User: The target is a tetracycline repressor-like C-terminal domain-containing protein from unclassified Planctomycetota: MPERKSPDELLDRILAADRRYARDAYIFVSEALGYTVQRAGRVGHVSGPELCEGMAEFALGQFGRLARAVLDSWGIRSSEDIGAIVFNMVEVGLLHKTDEDRREDFVDALDFDEAFDRGFELHLTRSDDDASDPEG

The starting binder is a 90-residue minibinder: MDLQGYMRQAAKEVFKKNGIEIEDLENMSDEELDELAEKIAEVFGKIVEALREKNEEYRKSIKHPENIVDFFLMLLKRRLRAIRERLRRR

Structure prediction before any mutation:
């Protein structure tokens, strides 16, 4: 029978070719993309900078002041790492991109020092989202 | 990077068609959540194929639609369980 490629097998293929990022980094970026699209309130394309900003907000909501440390433990230290993860997933068919999506869109798209220090304070002043759409 | 919105659209369609509210997830078994996720993924897959038929850029950018659909199904299963656990804590 032809070999069927499960998502776990595709992630294993990525991890074998690029050892910089943990498996959980790929899961997290995918969930952060869903969060970003939901917050945008539209069916449409989100840009690399939009994803980076949405990911910072999502990470702060999930991990609070530990967000940066958790991301770092997965290998995510800059917005360029987010881009590398996205493009690795596109290459194996777990995500898609348009011709307008470029790796350069992730260069300096988020200042981690500012986002996780200032963003943590902003998260403390917001109410948590508790009536969210189940599809995220 | 825009397929997440279409997945959300698919989920809303399945919830409406089956008369399911978000609160109903609290009482679902793992098997019922998996079946719900599979229904959503089926609708999502039809949307992906329709996008590929109508738009050359989607056809070129989505070379393996089954990989995308299977990945989203995996994420859906995890997400539905997380929502169920959140509801059970209330």
């Amino acid at each position: 029978m032809p070999e069927r490629k499960s998502p776990d097998e595709l992630l294993d293929r990525i991890l074998a070719a690029d050892r910089r990022y943990a498996r959980d980094a790929y899961i997290f970026v995918s969930e952060a993309l869903g969060y970003t699209v939901q917050r945008a309130g539209r069916v449409g394309h989100v840009s690399g900078p939009e994803l980076c900003e949405g990911m910072a907000e999502f990470a702060l909501g999930q991990f609070g002041r530990l967000a940066r440390a958790v991301l770092d433990s997965w290998g995510i230290r800059s917005s360029e790492d987010i881009g590398a993860i996205v493009f690795n997933m596109v290459e194996v068919g777990l995500l898609h991109k348009t011709d307008e999506d470029r790796r350069e869109d992730f260069v300096d798209a988020l200042d981690f020092d500012e986002a996780f220090d200032r963003g943590f304070e902003l998260h403390l002043t917001r109410s948590d989202d508790d009536a969210s759409d189940p599809e995220g | 990077m825009d397929l997440q919105g279409y997945m959300r659209q698919a989920a809303k369609e399945v919830f409406k068609k089956n008369g399911i509210e978000i609160e109903d997830l609290e009482n679902m078994s793992d098997e019922e959540l998996d079946e719900l996720a599979e229904k959503i993924a089926e609708v999502f897959g039809k949307i992906v194929e329709a996008l590929r038929e109508k738009n050359e850029e989607y056809r070129k950018s989505i070379k393996h639609p089954e990989n995308i659909v299977d990945f989203f199904l995996m994420l859906l299963k995890r997400r539905l369980r997380a929502i169920r656990e959140r509801l059970r804590r209330r």

Where do they meet?

Model: The binder's N-terminus and helix 1 lie against the target's Leu33, Val37, Val43 and His96. Its helix 5 covers the target's Pro7, Leu10, Ile27, Met89 and Leu94. Every structure and outcome here is a computed prediction, untested by experiment.

User: Take the starting binder as the parent sequence. One mutant has lysine in place of Met7, valine in place of Ile22 and lysine in place of Gly45. Only Ile22 has a steady target contact, with Pro134. Is predicted binding stronger or weaker?

Model: Much weaker, with no reliable placement on the target. The contacts explain little, though the lysines might disturb the binder's own helix packing.

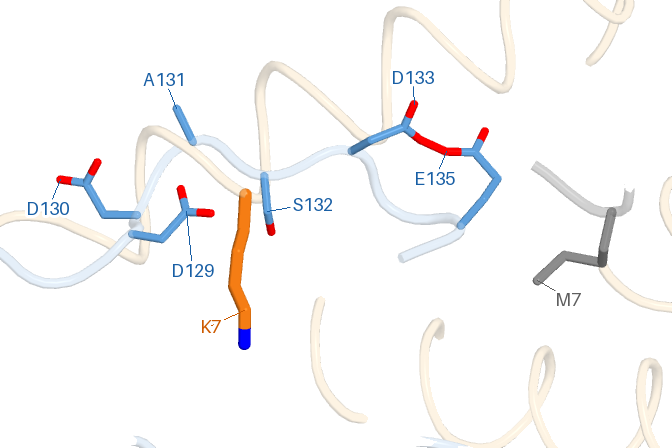
Lysine in place of Met7, overlaid on the parent's pose near target Asp129 to Asp133, with the old side chain gray, the new one orange and target residues blue. Dashes in these pictures mark polar contacts in a single prediction; only those that persist from model to model count as bonds in the text.

User: In helix 5, try lysine in place of Phe71, tyrosine in place of Phe72 and proline in place of Met74. Phe71 sits against the target's Pro7, Ser30, Met89 and Leu94, Phe72 grazes Leu94, and Met74 touches Pro7. Does this strengthen or weaken the modelled complex?

Model: It weakens it greatly, leaving no dependable pose. A charge in a mostly hydrophobic patch and a proline within a helix are both plausible causes.

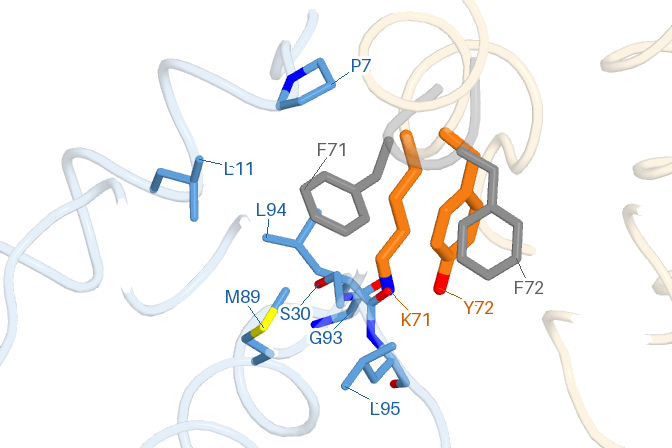
Lysine in place of Phe71 and tyrosine in place of Phe72, overlaid on the parent's pose near target Pro7, Met89 and Leu94.

User: Does alanine in place of Met7, with arginine in place of Asn67, help or harm predicted binding? Only Asn67 steadily touches the target, at Leu10.

Model: It harms it badly, and the docking becomes uncertain. Shrinking Met7 might loosen the binder's fold, but the two mutations cannot be separated.

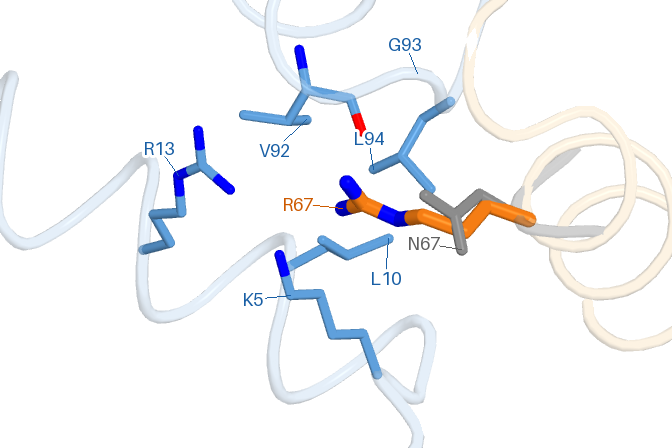
Arginine in place of Asn67, overlaid on the parent's pose near target Leu10 and Val92.

User: Imagine threonine in place of Met1 and methionine in place of Phe71. Met1 touches the target's Leu33 and Ser47 and shares a backbone hydrogen bond with His96; Phe71 covers the hydrophobic patch. How would affinity compare?

Model: It is predicted to be far lower, with no convincing pose. Both replacements offer less nonpolar surface, which may loosen two anchors at once.

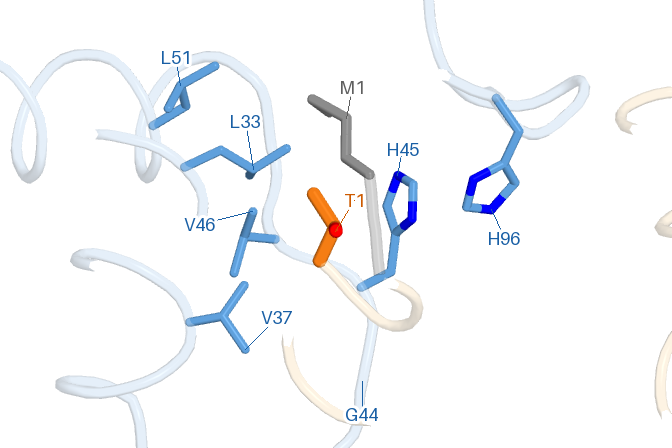
Threonine in place of Met1, overlaid on the parent's pose near target Leu33, Val46 and His96.

User: Is predicted binding enhanced by glutamate in place of Gln9 and proline in place of Asn55? Gln9 brushes the target's Val43, while Asn55, in a loop, has no lasting contact.

Model: No, it is sharply diminished, and the placement is unreliable. Such sparse contacts don't explain it, though proline could distort the loop.

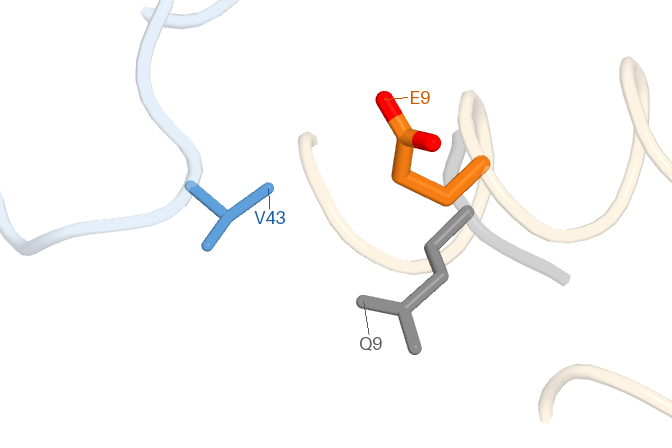
Glutamate in place of Gln9, beside target Val43.

User: Consider isoleucine in place of Tyr6, leucine in place of Asn67 and valine in place of Ile83. These respectively touch the target's Val43, Leu10 and, faintly, Pro134. Is expected affinity enhanced over the parent sequence?

Model: No, it is greatly reduced, with no settled pose. Losing the ring beside Val43 may matter, but no mutation is isolated.

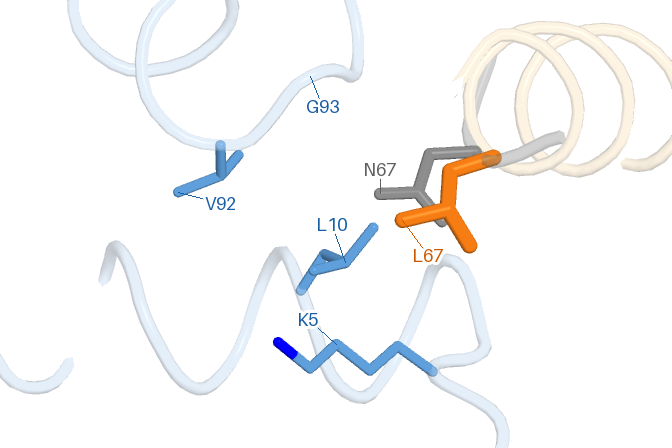
Leucine in place of Asn67, overlaid on the parent's pose near target Leu10 and Val92.

User: Now take tyrosine in place of Met1 and glycine in place of Asp2. Met1 rests on the target's Leu33 and Ser47, while Asp2 touches Gly44 and hydrogen-bonds to His96. Stronger or weaker in the prediction?

Model: Much stronger, so this mutant becomes the parent sequence. Tyr1 keeps Leu33 and Ser47 and adds the target's Gly48, Val86, Phe87, Lys97, Asp101 and Phe106. Backbone hydrogen bonds link it to His45, Val46 and Asp101. Gly2 only skims the target, and the binder's Ser61 now hydrogen-bonds to His96. The ring probably fills a pocket, perhaps aided by glycine's flexibility, but the credit belongs to the pair.

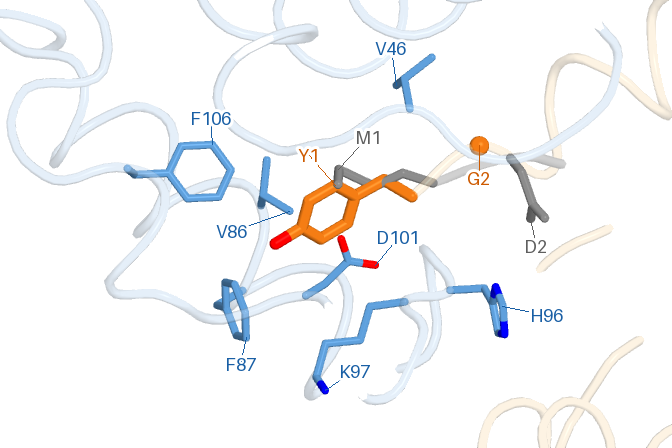
Tyrosine in place of Met1 and glycine in place of Asp2, with target Val46, Val86, Asp101 and Phe106.

User: What about tyrosine in place of Leu3, glutamate in place of Gly5 and tyrosine in place of Phe71? Leu3 leans on the target's His96, Gly5 skims Val37, Val43 and Gly44, and Phe71 holds its patch. Does the modelled complex strengthen or weaken?

Model: It weakens drastically and has no trustworthy pose. All three side chains grow, so crowding is plausible, as is the cost of burying a hydroxyl at position 71.

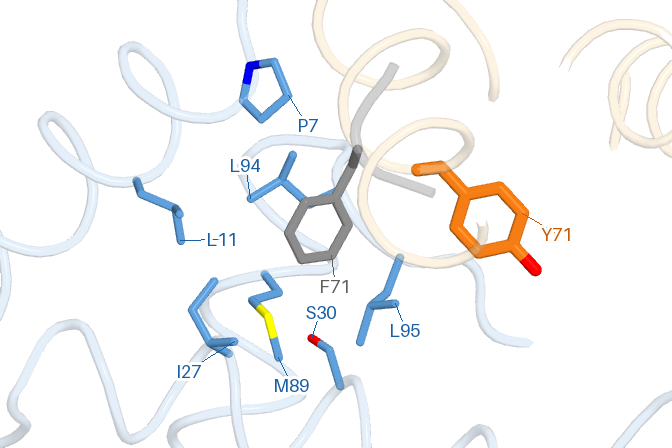
Tyrosine in place of Phe71, overlaid on the parent's pose near target Pro7, Ser30 and Met89.

User: Try methionine in place of Gln9, arginine in place of Asn67 and arginine in place of Ala82. Gln9 grazes the target's Val43, Asn67 touches Leu10 and hydrogen-bonds to Lys5's backbone, and Ala82 has no steady partner. Help or harm?

Model: It helps predicted binding, and all three mutations join the parent sequence. Met9 settles against Val43. Arg67 keeps Leu10, adds the target's Gly93 and hydrogen-bonds to Val92's backbone instead. Arg82 forms a salt bridge with the target's Glu31. Any of these could contribute. Arg67 also appears in the earlier mutant with Ala7, so that loss probably reflects the alanine or the different parent.

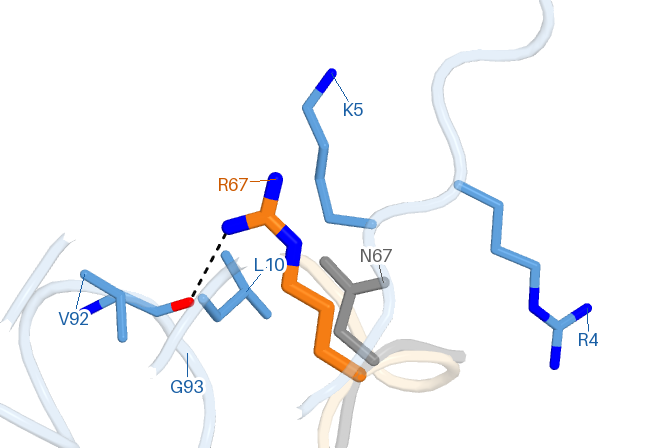
Arginine in place of Asn67, with target Leu10, Val92 and Gly93.

User: Suppose we put methionine in place of Tyr1, glycine in place of Gln4 and tyrosine in place of Arg8. Tyr1 occupies its pocket, Gln4 lies on the target's Leu33, Gly34 and Val37, and Arg8 meets Gln38. How would affinity compare?

Model: It is predicted to be lower. Met1 still reaches Val86 and Phe106 but loses Leu33, Ser47 and the His45 hydrogen bond, and Gly4 only brushes Val37. Tyr8 gains a hydrogen bond to Gln38, but the lost packing seems to outweigh the gains.

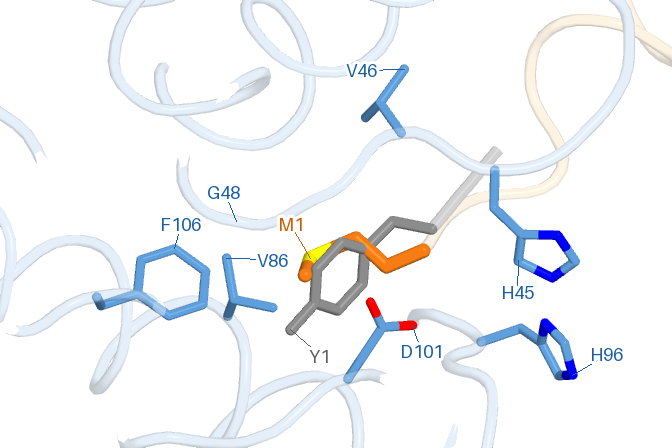
Methionine in place of Tyr1, with target Val46, Val86 and Phe106.

User: Is predicted binding enhanced by phenylalanine in place of Gln4, asparagine in place of Arg67 and phenylalanine in place of Arg82? Gln4 lies along the target's Leu33 to Val37, Arg67 bonds to Val92, and Arg82 pairs with Glu31.

Model: No, it is diminished. Phe4 adds the target's Ser30, but Asn67 returns to Lys5's backbone, Phe82 finds no steady partner, and Tyr1 loses its Asp101 hydrogen bond. This suggests, without proving, that one or both arginines are useful.

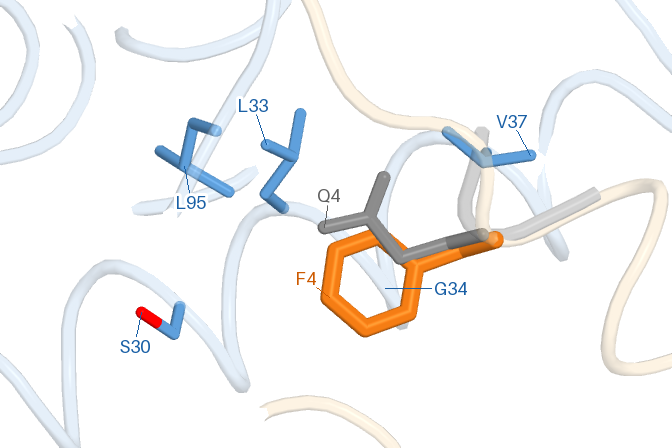
Phenylalanine in place of Gln4, with target Ser30, Leu33 and Val37.

User: Take arginine in place of Glu57 and glutamate in place of Arg86. Glu57 hydrogen-bonds to the backbone of the target's Asp99, close to its like charge, and Arg86 grazes Asp130 and Ser132. Is expected affinity enhanced?

Model: No, it falls. Arg57 only skims the target's Thr98, Asp99 and Glu100, and Glu86 has no stable contact. The hydrogen bond may be worth more than the repulsion costs, or Glu86 may be unwelcome near Asp130.

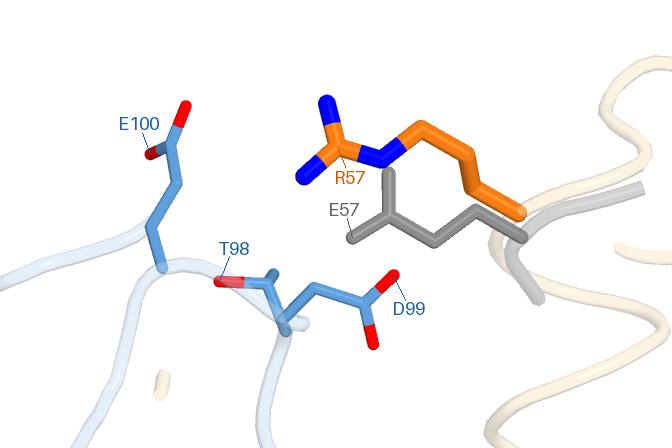
Arginine in place of Glu57, with target Thr98, Asp99 and Glu100.

User: With methionine in place of the pocket-filling Tyr1, and arginine in place of Met74, which rests on the target's Pro7, is predicted binding stronger or weaker?

Model: Far weaker, with no credible pose. The previous mutant with Met1 still docks, so suspicion falls on a charge beside nonpolar Pro7, or on the combination.

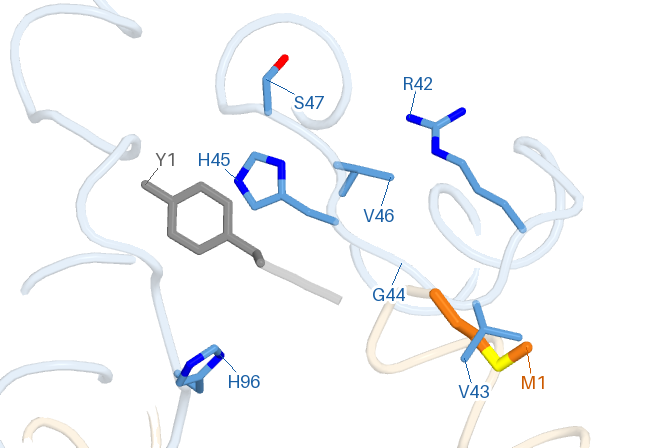
Methionine in place of Tyr1, overlaid on the parent's pose near target His45, Val46 and His96.

User: Consider phenylalanine in place of Ile68, asparagine in place of Phe71 and aspartate in place of Phe72. Ile68 skims the target's Gly93 to His96, Phe71 covers its patch, and Phe72 touches Leu95. Does this strengthen or weaken the computed complex?

Model: It weakens it severely, and the binder's position is unresolved. Swapping two rings for small polar groups probably strips helix 5 of its hydrophobic grip.

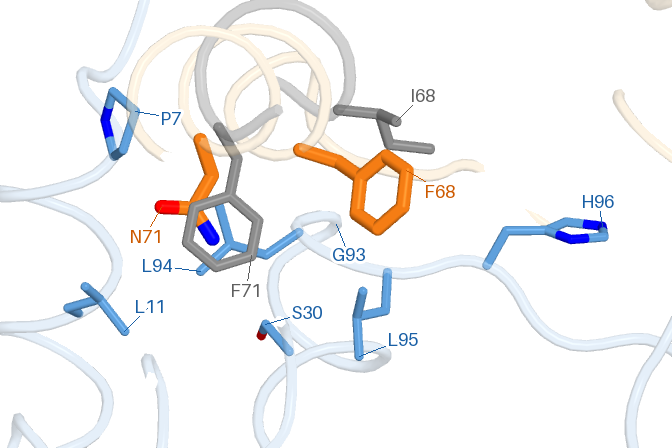
Asparagine in place of Phe71 and phenylalanine in place of Ile68, overlaid on the parent's pose near target Pro7, Leu94 and Leu95.

User: Does glycine in place of Arg67, with glutamate in place of Leu75, help or harm? Arg67 contacts the target's Leu10, Val92 and Gly93, and Leu75 meets Ile27 and Ser30.

Model: It harms predicted binding greatly, leaving the pose in doubt. Glycine removes a side chain and may destabilize the helix, while glutamate likely suits nonpolar Ile27 poorly.

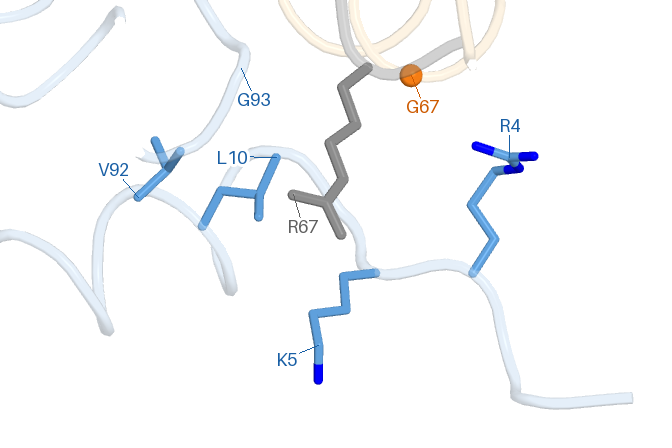
Glycine in place of Arg67, with target Leu10, Val92 and Gly93.

User: Imagine leucine in place of Tyr1 and methionine in place of Phe71, the rings against the target's Val86 and Met89 respectively. How would affinity compare?

Model: It is expected to be far lower, with no reliable docking. Both replacements are hydrophobic, which suggests that ring size and shape matter at one or both positions.

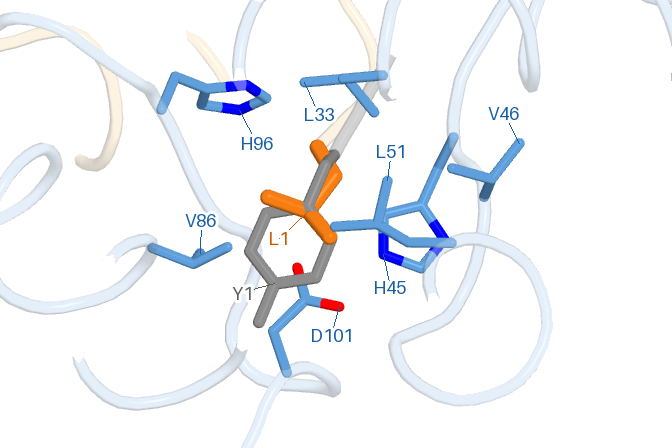
Leucine in place of Tyr1, with target Leu33, Val86 and Asp101.

User: Is predicted binding enhanced by histidine in place of Leu3 and serine in place of Ile83? Leu3 touches the target's His96, and Ile83 has no persistent contact.

Model: No, it drops steeply, and no clear pose emerges. Histidine may fit poorly against His96, or serine may weaken the binder's own packing.

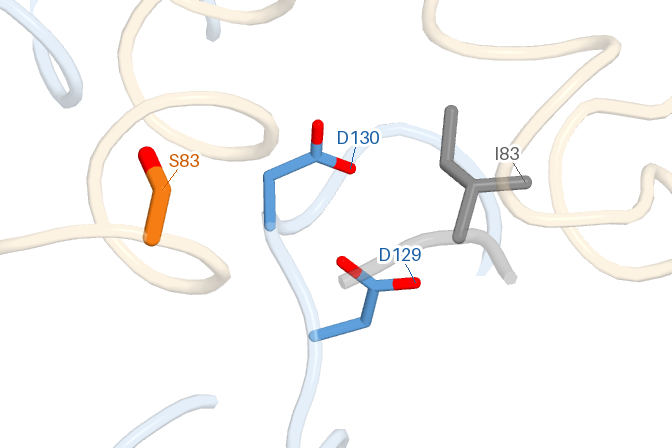
Serine in place of Ile83, overlaid on the parent's pose near target Asp129 and Asp130.

User: Try phenylalanine in place of Tyr6, valine in place of Ile62 and glutamate in place of Asp70. Tyr6 touches the target's Val43 and Ile62 its His96, while Asp70 meets Pro7 and forms a salt bridge with Arg4. Is expected affinity enhanced?

Model: No, it is reduced. All three keep their packing partners, but the salt bridge disappears, as does the contact between the binder's Glu66 and Arg4. Glutamate's extra length may misplace the charge, though the other mutations could contribute.

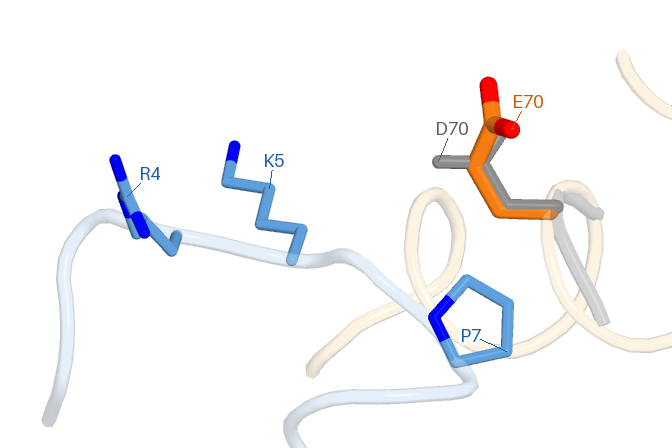
Glutamate in place of Asp70, with target Arg4, Lys5 and Pro7.

User: Which design is best overall?

Model: The one carrying Tyr1, Gly2, Met9, Arg67 and Arg82. It is predicted to bind far better than the starting binder, with a confidently modelled interface: YGLQGYMRMAAKEVFKKNGIEIEDLENMSDEELDELAEKIAEVFGKIVEALREKNEEYRKSIKHPERIVDFFLMLLKRRLRRIRERLRRR

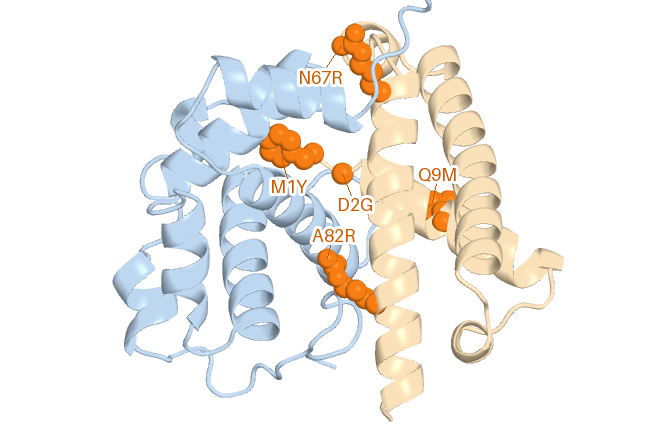
The final complex, with the target pale blue, the binder pale orange and side chains that differ from the start as orange spheres.

User: What does this target want from a binder?

Model: The predictions favor two aromatic anchors. Tyr1, followed by glycine, sits among the target's Leu33, Val86 and Phe106, and Phe71 lies against Pro7, Met89 and Leu94. Around them, they favor nonpolar side chains at binder positions 3, 9, 72, 74 and 75, with Gln4 along the target's Leu33 to Val37.

The favored polar contacts pair binder Asp70 with target Arg4, Arg82 with Glu31, and Arg67 and Glu57 with the backbones of Val92 and Asp99. The predictions disfavor shrinking the anchors, putting charges or proline on helix 5's hydrophobic face, and replacing Met7 or Ile83, despite their scant target contact. Every mutant combines mutations, so each single-position preference remains an inference.